Scientist: The target is a post-transcriptional regulator from Bacillales, possibly just one domain of it: MEMHHWYAQVASLCESKAEEFGLLGYENVGPKDIWECVVSTYKQEPPLHQLVNDILSLKPNKYMNYLMVQMYKNS

The starting binder is a nanobody, numbered sequentially along its chain: QVQLQESGGGLVQAGGSLRLSCAASGSISSTILDGWYRQAPGKQREFVAISIDDFIHYAGSVKGRFTISRDNAKNTVYLQMNSLEPEDTAVYYCNVYAGFRAYWGQGTQVTVSA

This is the structural model for those sequences.
Amino acid sequence: MEMHHWYAQVASLCESKAEEFGLLGYENVGPKDIWECVVSTYKQEPPLHQLVNDILSLKPNKYMNYLMVQMYKNS
Amino acid sequence: QVQLQESGGGLVQAGGSLRLSCAASGSISSTILDGWYRQAPGKQREFVAISIDDFIHYAGSVKGRFTISRDNAKNTVYLQMNSLEPEDTAVYYCNVYAGFRAYWGQGTQVTVSA
Repeated sequence: MEMHHWYAQVASLCESKAEEFGLLGYENVGPKDIWECVVSTYKQEPPLHQLVNDILSLKPNKYMNYLMVQMYKNS
Repeated sequence: QVQLQESGGGLVQAGGSLRLSCAASGSISSTILDGWYRQAPGKQREFVAISIDDFIHYAGSVKGRFTISRDNAKNTVYLQMNSLEPEDTAVYYCNVYAGFRAYWGQGTQVTVSA
């Protein structure tokens, strides 16, 4: 959440990735879900180009693994 | 089906300028990101510039000297490189993200002599 200032700069990438997931059959994935998944992996704030690459390279299986971990933490 | 072709590289003396062009060979849907990367012999590929909508970001080593831009009518991405230094010598690659796909060019050589 310390990275909120970057979100506006990459929001369209998160929107595109969420739309990509929807076309692949992964419903109810929004741009904020993409964002939270990607930023959850960082120990320190990355350079912007690394954040960009990580959003564009995110695969559905990695996102689904992230969701499973979140479900476990909330149980 | 869509291919990117870089041009405008070459040999230039330190302090000089070059403008790289990256033209698409086909129709690309709305682009979301334009980018430039470079790779010198024996080194890892290095980030140079990206443009996402209205936001532009440069590597610190080129900020103030390089400018990324796009001409949508020509479907072409540019990198204006001013005040070139020998350390800018590399193969430069353009990158475009559109239609849920990343496109990369084949690269163009830039050599900056002292």

Colleague: All the structures and effects on binding here are computed, so they are plausible estimates rather than measurements.

Scientist: Is I32V/Y97W/F100Q good or bad for binding?

Colleague: Bad, by prediction, so the starting design remains the parent. V32 in CDR1 still meets the target's L13, and W97 in CDR3 still meets its L56. But F100, also in CDR3, lies against the target's E19, E20 and L23, whereas glutamine reaches only E20. Losing that broad ring may be the cost, though three simultaneous replacements leave the cause open.

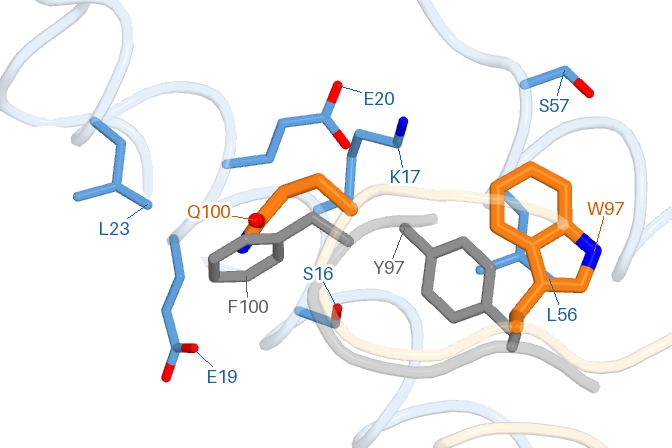
F100Q and Y97W near the target's E19, E20, L23 and L56, with old side chains gray, new ones orange and target residues blue. The close-ups each come from a single predicted structure, whose polar contacts are dashed; some don't hold up in repeat predictions, and the text doesn't count them.

Scientist: How does I50L/Y97V affect affinity?

Colleague: Predicted affinity drops sharply, and the mutant has no reliable docked position. In the parent, I50 in CDR2 rests on the target's L48 and V52, and Y97 on its L56. Both replacements are hydrophobic, but leucine branches differently and valine is much shorter than tyrosine, so shape and reach probably matter too.

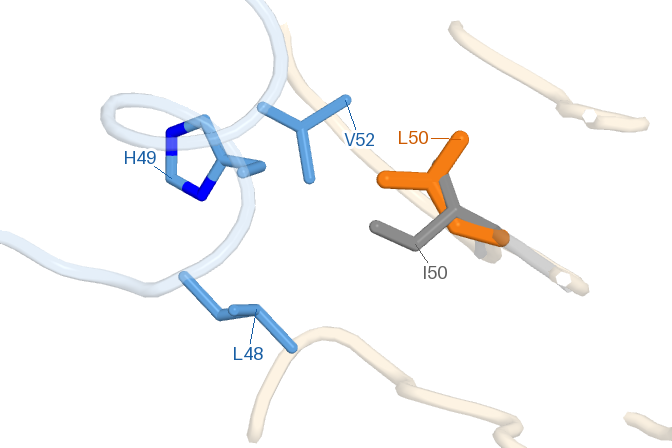
I50L by the target's L48, H49 and V52, with the mutant overlaid on the parent's pose.

Scientist: Would L33F/F55W make a stronger or weaker binder?

Colleague: Weaker, in the prediction. Residue 33 in CDR1 leaves the target's L13 for its V52 and L56. Residue 55 in CDR2 keeps the target's Q9 and trades A8 for W6 and L48, while the binder's Y97 gains a hydrogen bond to the target's E20. These contacts look reasonable and don't explain the decline.

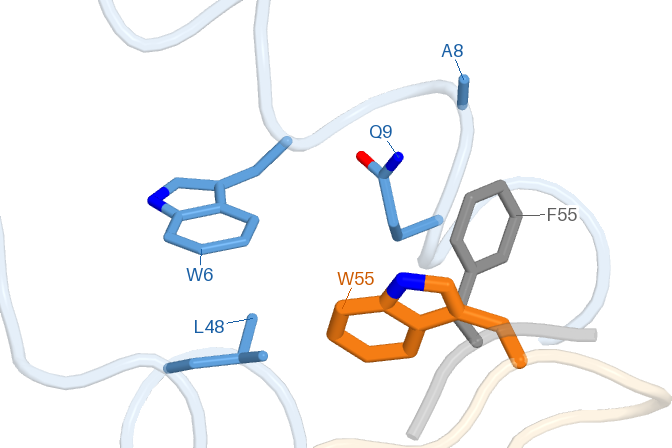
F55W among the target's W6, A8, Q9 and L48.

Scientist: If we make I50T/H57Y, do we lose affinity?

Colleague: Yes, predicted affinity falls. Tyrosine at CDR2 position 57 touches the target's L48, as histidine does. Threonine at 50, however, gives up isoleucine's hold on the target's L48 and V52. A smaller, polar side chain plausibly covers that greasy patch poorly, although I50T isn't tried alone.

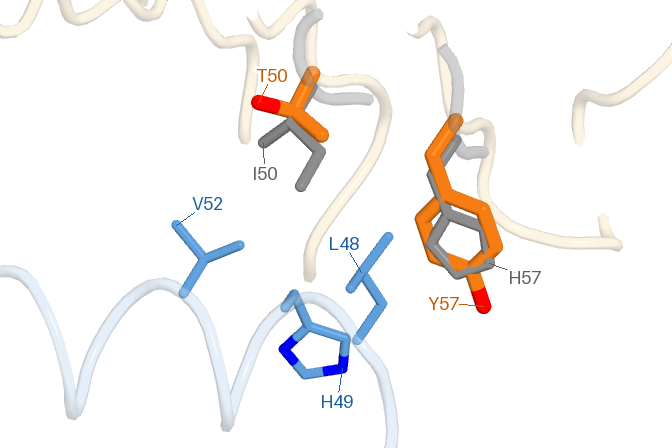
H57Y and I50T beside the target's L48, H49 and V52.

Scientist: Good or bad for binding: I32G/I52K/F55L?

Colleague: Bad, as modelled, and the binder docks differently. In the parent, I32 and CDR2's I52 both touch the target's L13, and F55 covers its A8 and Q9. Now G32 and L55 have no lasting contact, and K52 lies by the target's L56 and S57. Removing hydrophobic cover from L13 may help unseat the original arrangement.

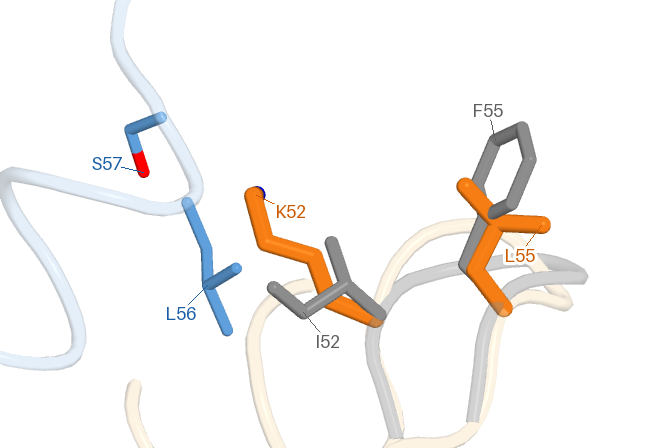
I52K and F55L with the target's L56 and S57, the parent overlaid on the mutant's pose.

Scientist: What does I32L/A102L do to affinity?

Colleague: Predicted affinity increases, and this mutant becomes the parent. L32 keeps the contact with the target's L13. In CDR3, L102 just grazes the target's L56, where alanine has no steady contact, and Y97 gains a hydrogen bond to the target's S16. A snugger fit against these helices is plausible, but neither leucine can take sole credit.

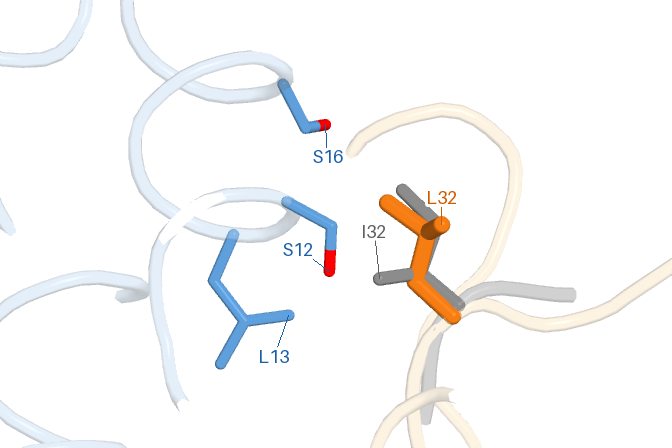
I32L next to the target's S12, L13 and S16.

Scientist: Would you call L33V/F100H stronger or weaker?

Colleague: Weaker, according to the prediction. V33 keeps the target's L13 and V52 and adds L56. H100 hydrogen-bonds to the target's S16, including its backbone, and still touches E19 and E20, but loses L23. Polar groups must shed water to form such bonds, so these may not repay the loss of phenylalanine's hydrophobic contact.

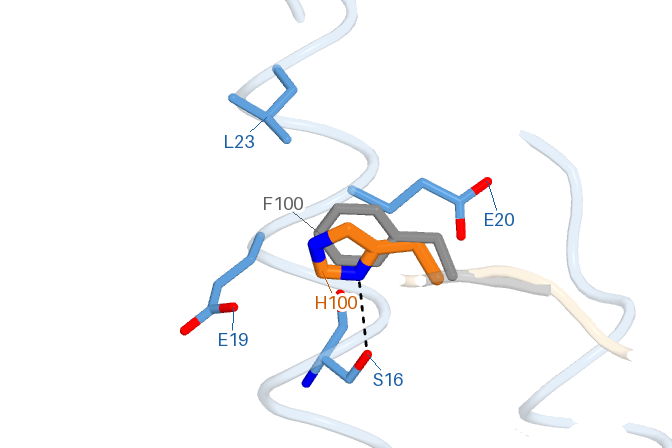
F100H alongside the target's S16, E19, E20 and L23.

Scientist: Does L32G/F55G cost us affinity?

Colleague: Yes, predicted affinity falls steeply, with no dependable pose left. Glycine removes both the leucine resting on the target's L13 and the ring lying over its A8 and Q9. It also makes loops more flexible, so CDR1 and CDR2 may lose their shape along with their contacts.

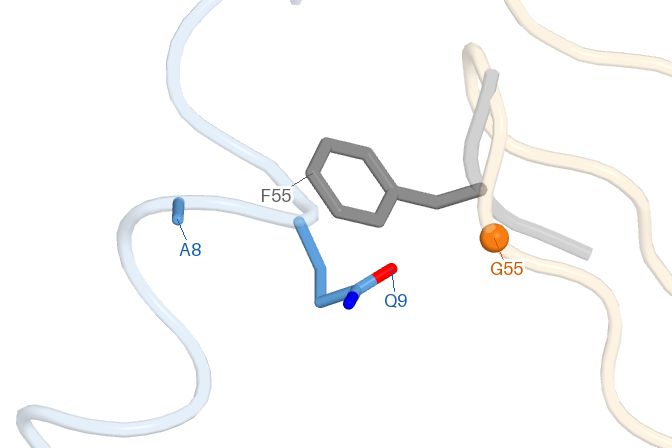
F55G near the target's A8 and Q9.

Scientist: Is D53L/I56P/H57D, all in CDR2, good or bad for binding?

Colleague: Good, by prediction, and it is the new parent. L53 gives up aspartate's hydrogen bond to the target's S12 and only brushes it. Binder position 56 stays out of contact, and D57 still touches the target's L48. Nearby, I52 gains the target's L48 and V52 and L32 gains its S12, though L33 loses its L13 and F55 its A8. Proline may settle the loop so that I52 packs better, but that is an inference.

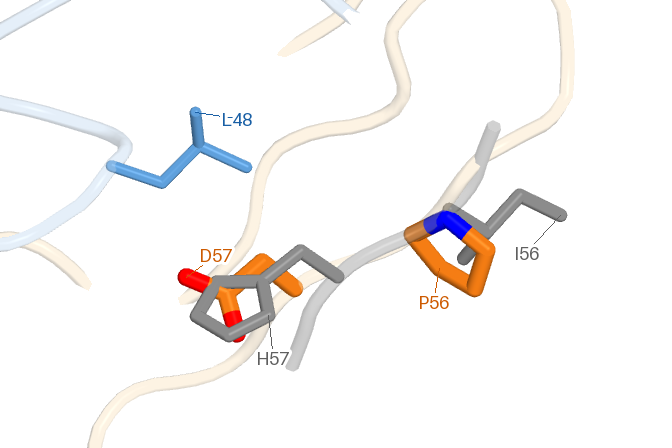
H57D and I56P with the target's L48.

Scientist: How does affinity respond to T31A/R101T?

Colleague: It is predicted to increase, so we carry both replacements forward. Neither position 31 in CDR1 nor 101 in CDR3 holds a steady contact, before or after. The binder's Y97 does gain the target's L13, which hints at an indirect adjustment of the loops, but the contacts explain little more.

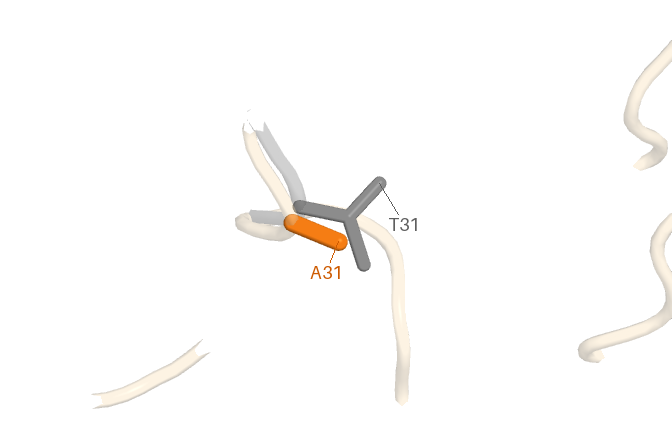
T31A, with no target residue close enough to draw.

Scientist: Stronger or weaker with S29A/D54G?

Colleague: Neither; predicted binding is comparable, and we keep the parent. Position 29 in CDR1 and position 54 in CDR2 make no sustained contact in either design. Losing a hydroxyl and a charge there apparently removes nothing the interface needs.

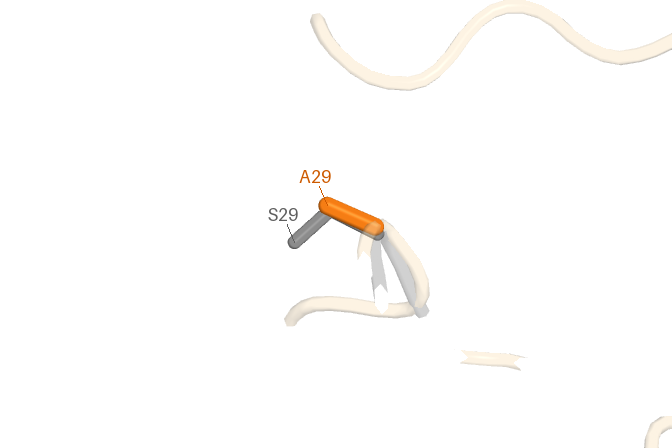
S29A, with no target residue within drawing range.

Scientist: If we make S30G/D54G, does affinity fall?

Colleague: No, predicted affinity is about the same, and the parent stays. Position 30 in CDR1, like 54, has no regular contact with either side chain. The binder's Y97 loses its touch on the target's L13, so that contact alone seems not to be decisive.

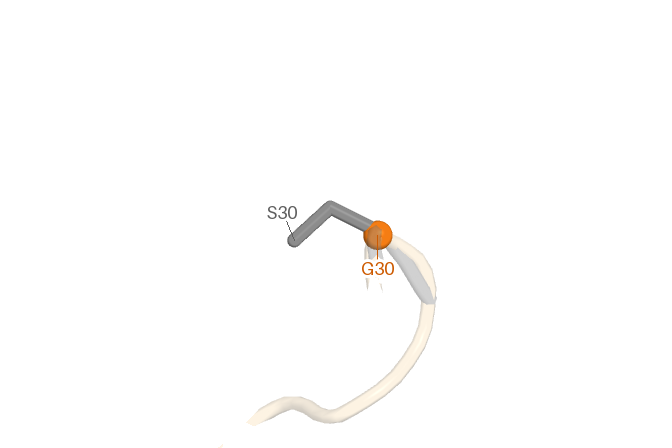
S30G, with no target residue near enough to show.

Scientist: Good or bad for binding: F55Y/Y97S?

Colleague: Very bad, in the prediction, with no trustworthy pose. The parent's Y97 spans the target's L13, S16 and L56 and hydrogen-bonds to S16. Serine keeps a hydroxyl but lacks the ring that carries it so far. F55Y also adds a polar group to a ring that now sits against the target's W6, Q9 and L48. Either could contribute.

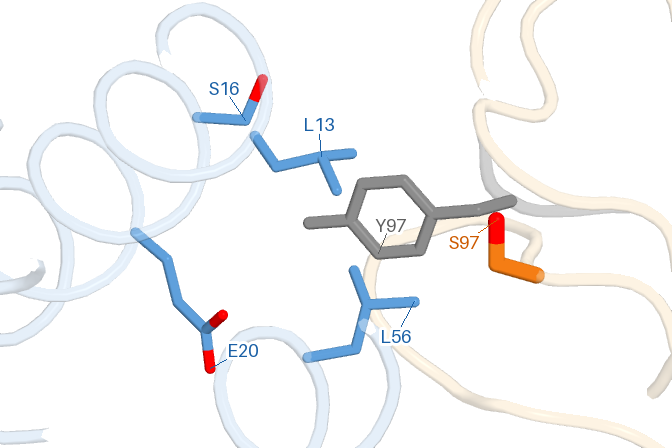
Y97S with the target's L13, S16, E20 and L56.

Scientist: What is the effect of L33E/L53Y/Y97R on affinity?

Colleague: A large predicted decrease, and no convincing complex. The parent's L33 touches the target's V52 and its Y97 lies on the target's L13 and L56, so these replacements would bring charges onto hydrophobic surface, where losing water is costly. Tyrosine at 53 also adds bulk where leucine only skims the target's S12.

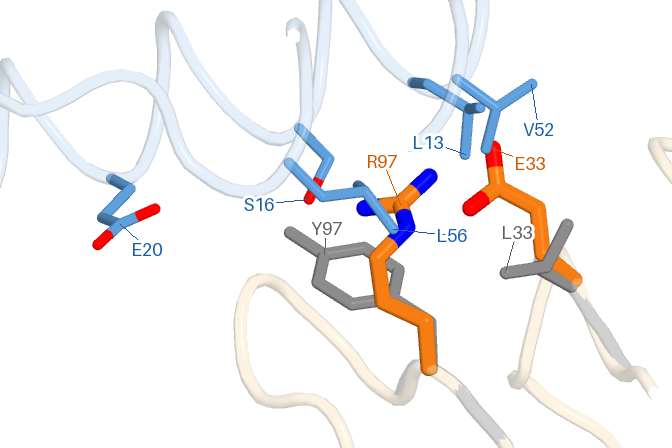
Y97R and L33E overlaid on the parent's pose, near the target's L13, S16, E20, V52 and L56.

Scientist: Is S29A/S30G/D54G a stronger or weaker binder?

Colleague: Neither, as modelled, so the parent is unchanged. None of these positions engages the target before or after, although the binder's Y97 no longer packs against the target's S16. Even together, these smaller side chains seem to be tolerated without offering anything.

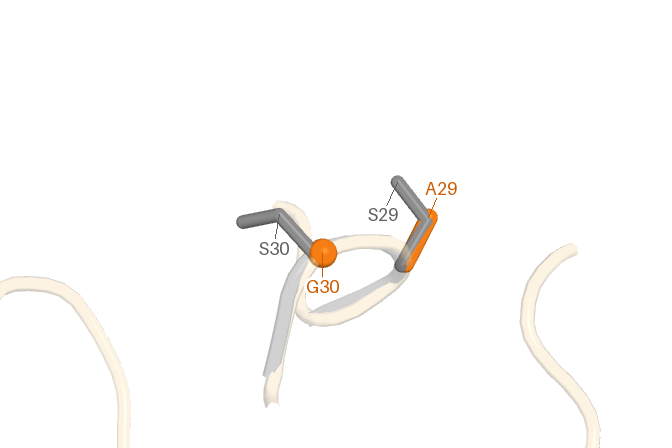
S29A and S30G, with no target residue close enough to appear.

Scientist: Do we lose affinity with I50L/I52F/F55V?

Colleague: Yes, a great deal by prediction, and the docking becomes uncertain. In the parent, I50 touches the target's L48 and H49, I52 its L13, L48 and V52, and F55 its W6, Q9 and L48. All three remain hydrophobic, but one is reshaped, one enlarged and one shortened, which probably spoils their shared fit around L48.

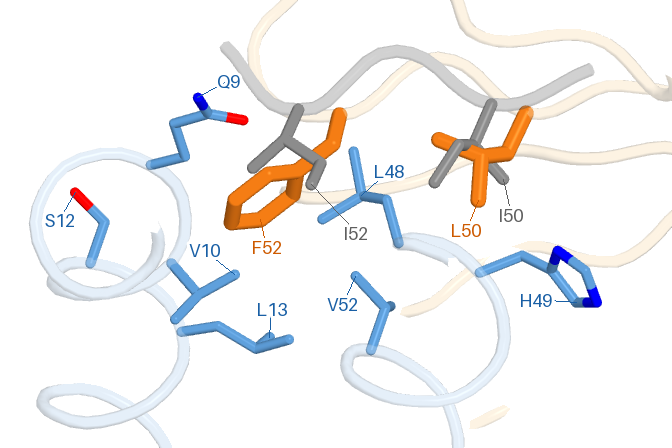
I52F and I50L among the target's Q9, S12, L13, L48, H49 and V52.

Scientist: Is L32I/D57N good or bad for binding?

Colleague: Bad, the prediction says. I32 keeps the target's S12 and L13, and N57 keeps its L48. Yet the binder's I52 loses the target's L48 and V52, and F55 loses its W6. Conservative replacements can apparently disturb their neighbors' packing, though I can't tell whether the branching or the lost charge matters more.

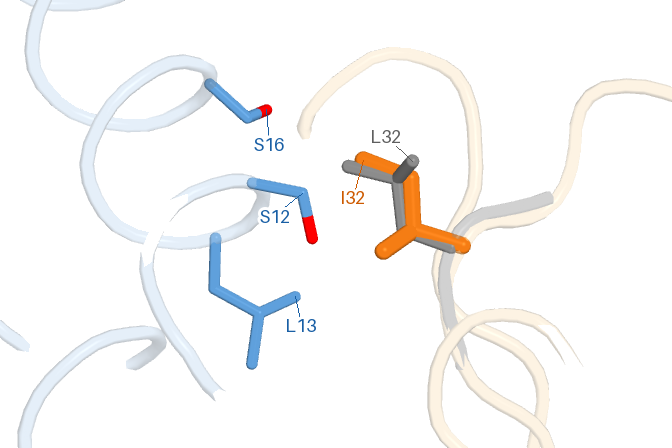
L32I beside the target's S12, L13 and S16.

Scientist: How would L53Y/F55L/F100L change affinity?

Colleague: Predicted affinity decreases greatly, and no pose is credible. Two rings go: F55 from the target's W6, Q9 and L48, and F100 from its S16, E19, E20 and L23. Leucine probably cannot cover such broad patches, and a new ring at 53, by the target's S12, may not fit.

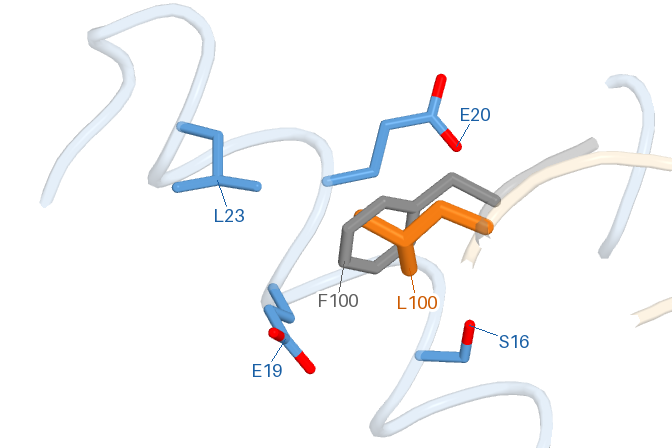
F100L facing the target's S16, E19, E20 and L23.

Scientist: Would I52W/F100N bind more strongly or more weakly?

Colleague: Much more weakly, by prediction, again without a settled pose. Tryptophan may be too bulky for the spot I52 fills between the target's L13, L48 and V52. Small, polar asparagine is unlikely to match F100's span from the target's S16 to L23.

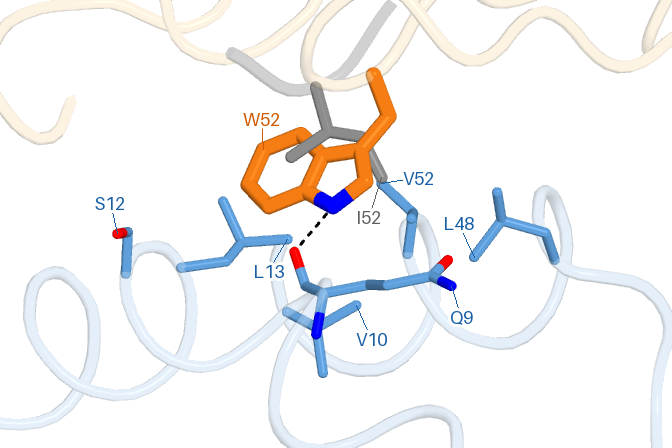
I52W amid the target's Q9, V10, S12, L13, L48 and V52.

Scientist: Which design comes out best overall?

Colleague: The one carrying T31A/I32L/D53L/I56P/H57D/R101T/A102L. It is predicted to bind far better than the starting design, though its modelled interface is only moderately certain. Its sequence is: QVQLQESGGGLVQAGGSLRLSCAASGSISSALLDGWYRQAPGKQREFVAISILDFPDYAGSVKGRFTISRDNAKNTVYLQMNSLEPEDTAVYYCNVYAGFTLYWGQGTQVTVSA

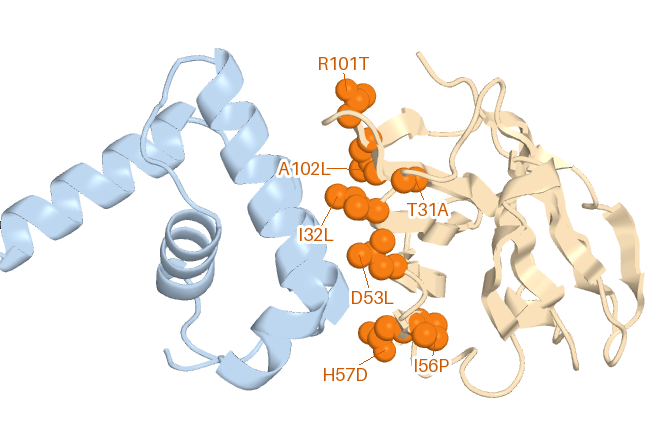
The whole final complex, target pale blue and binder pale orange, with side chains that differ from the start as orange spheres.

Scientist: What does this target want from a binder?

Colleague: The predictions favor well-fitted hydrophobic cover for its helical surface around L13, L48, V52 and L56. On the binder, that means leucines at 32 and 33 and isoleucines at 50 and 52, with framework F47 against the target's H49 and D57 against its L48. They also favor three aromatic residues: F55 over the target's W6, Q9 and L48, Y97 bridging its L13 and L56 while hydrogen-bonding to S16, and F100 along its helix from S16 to L23.

Binder positions 29, 30 and 54 look tolerant, and the predicted gains come with replacements that leave those aromatics and isoleucines intact. Since replacements always come in groups, their individual roles remain inferred. Still, the predictions argue against shrinking or swapping the three rings, enlarging I52, putting charges at 33, 52 or 97, and trading hydrophobic packing for extra hydrogen bonds.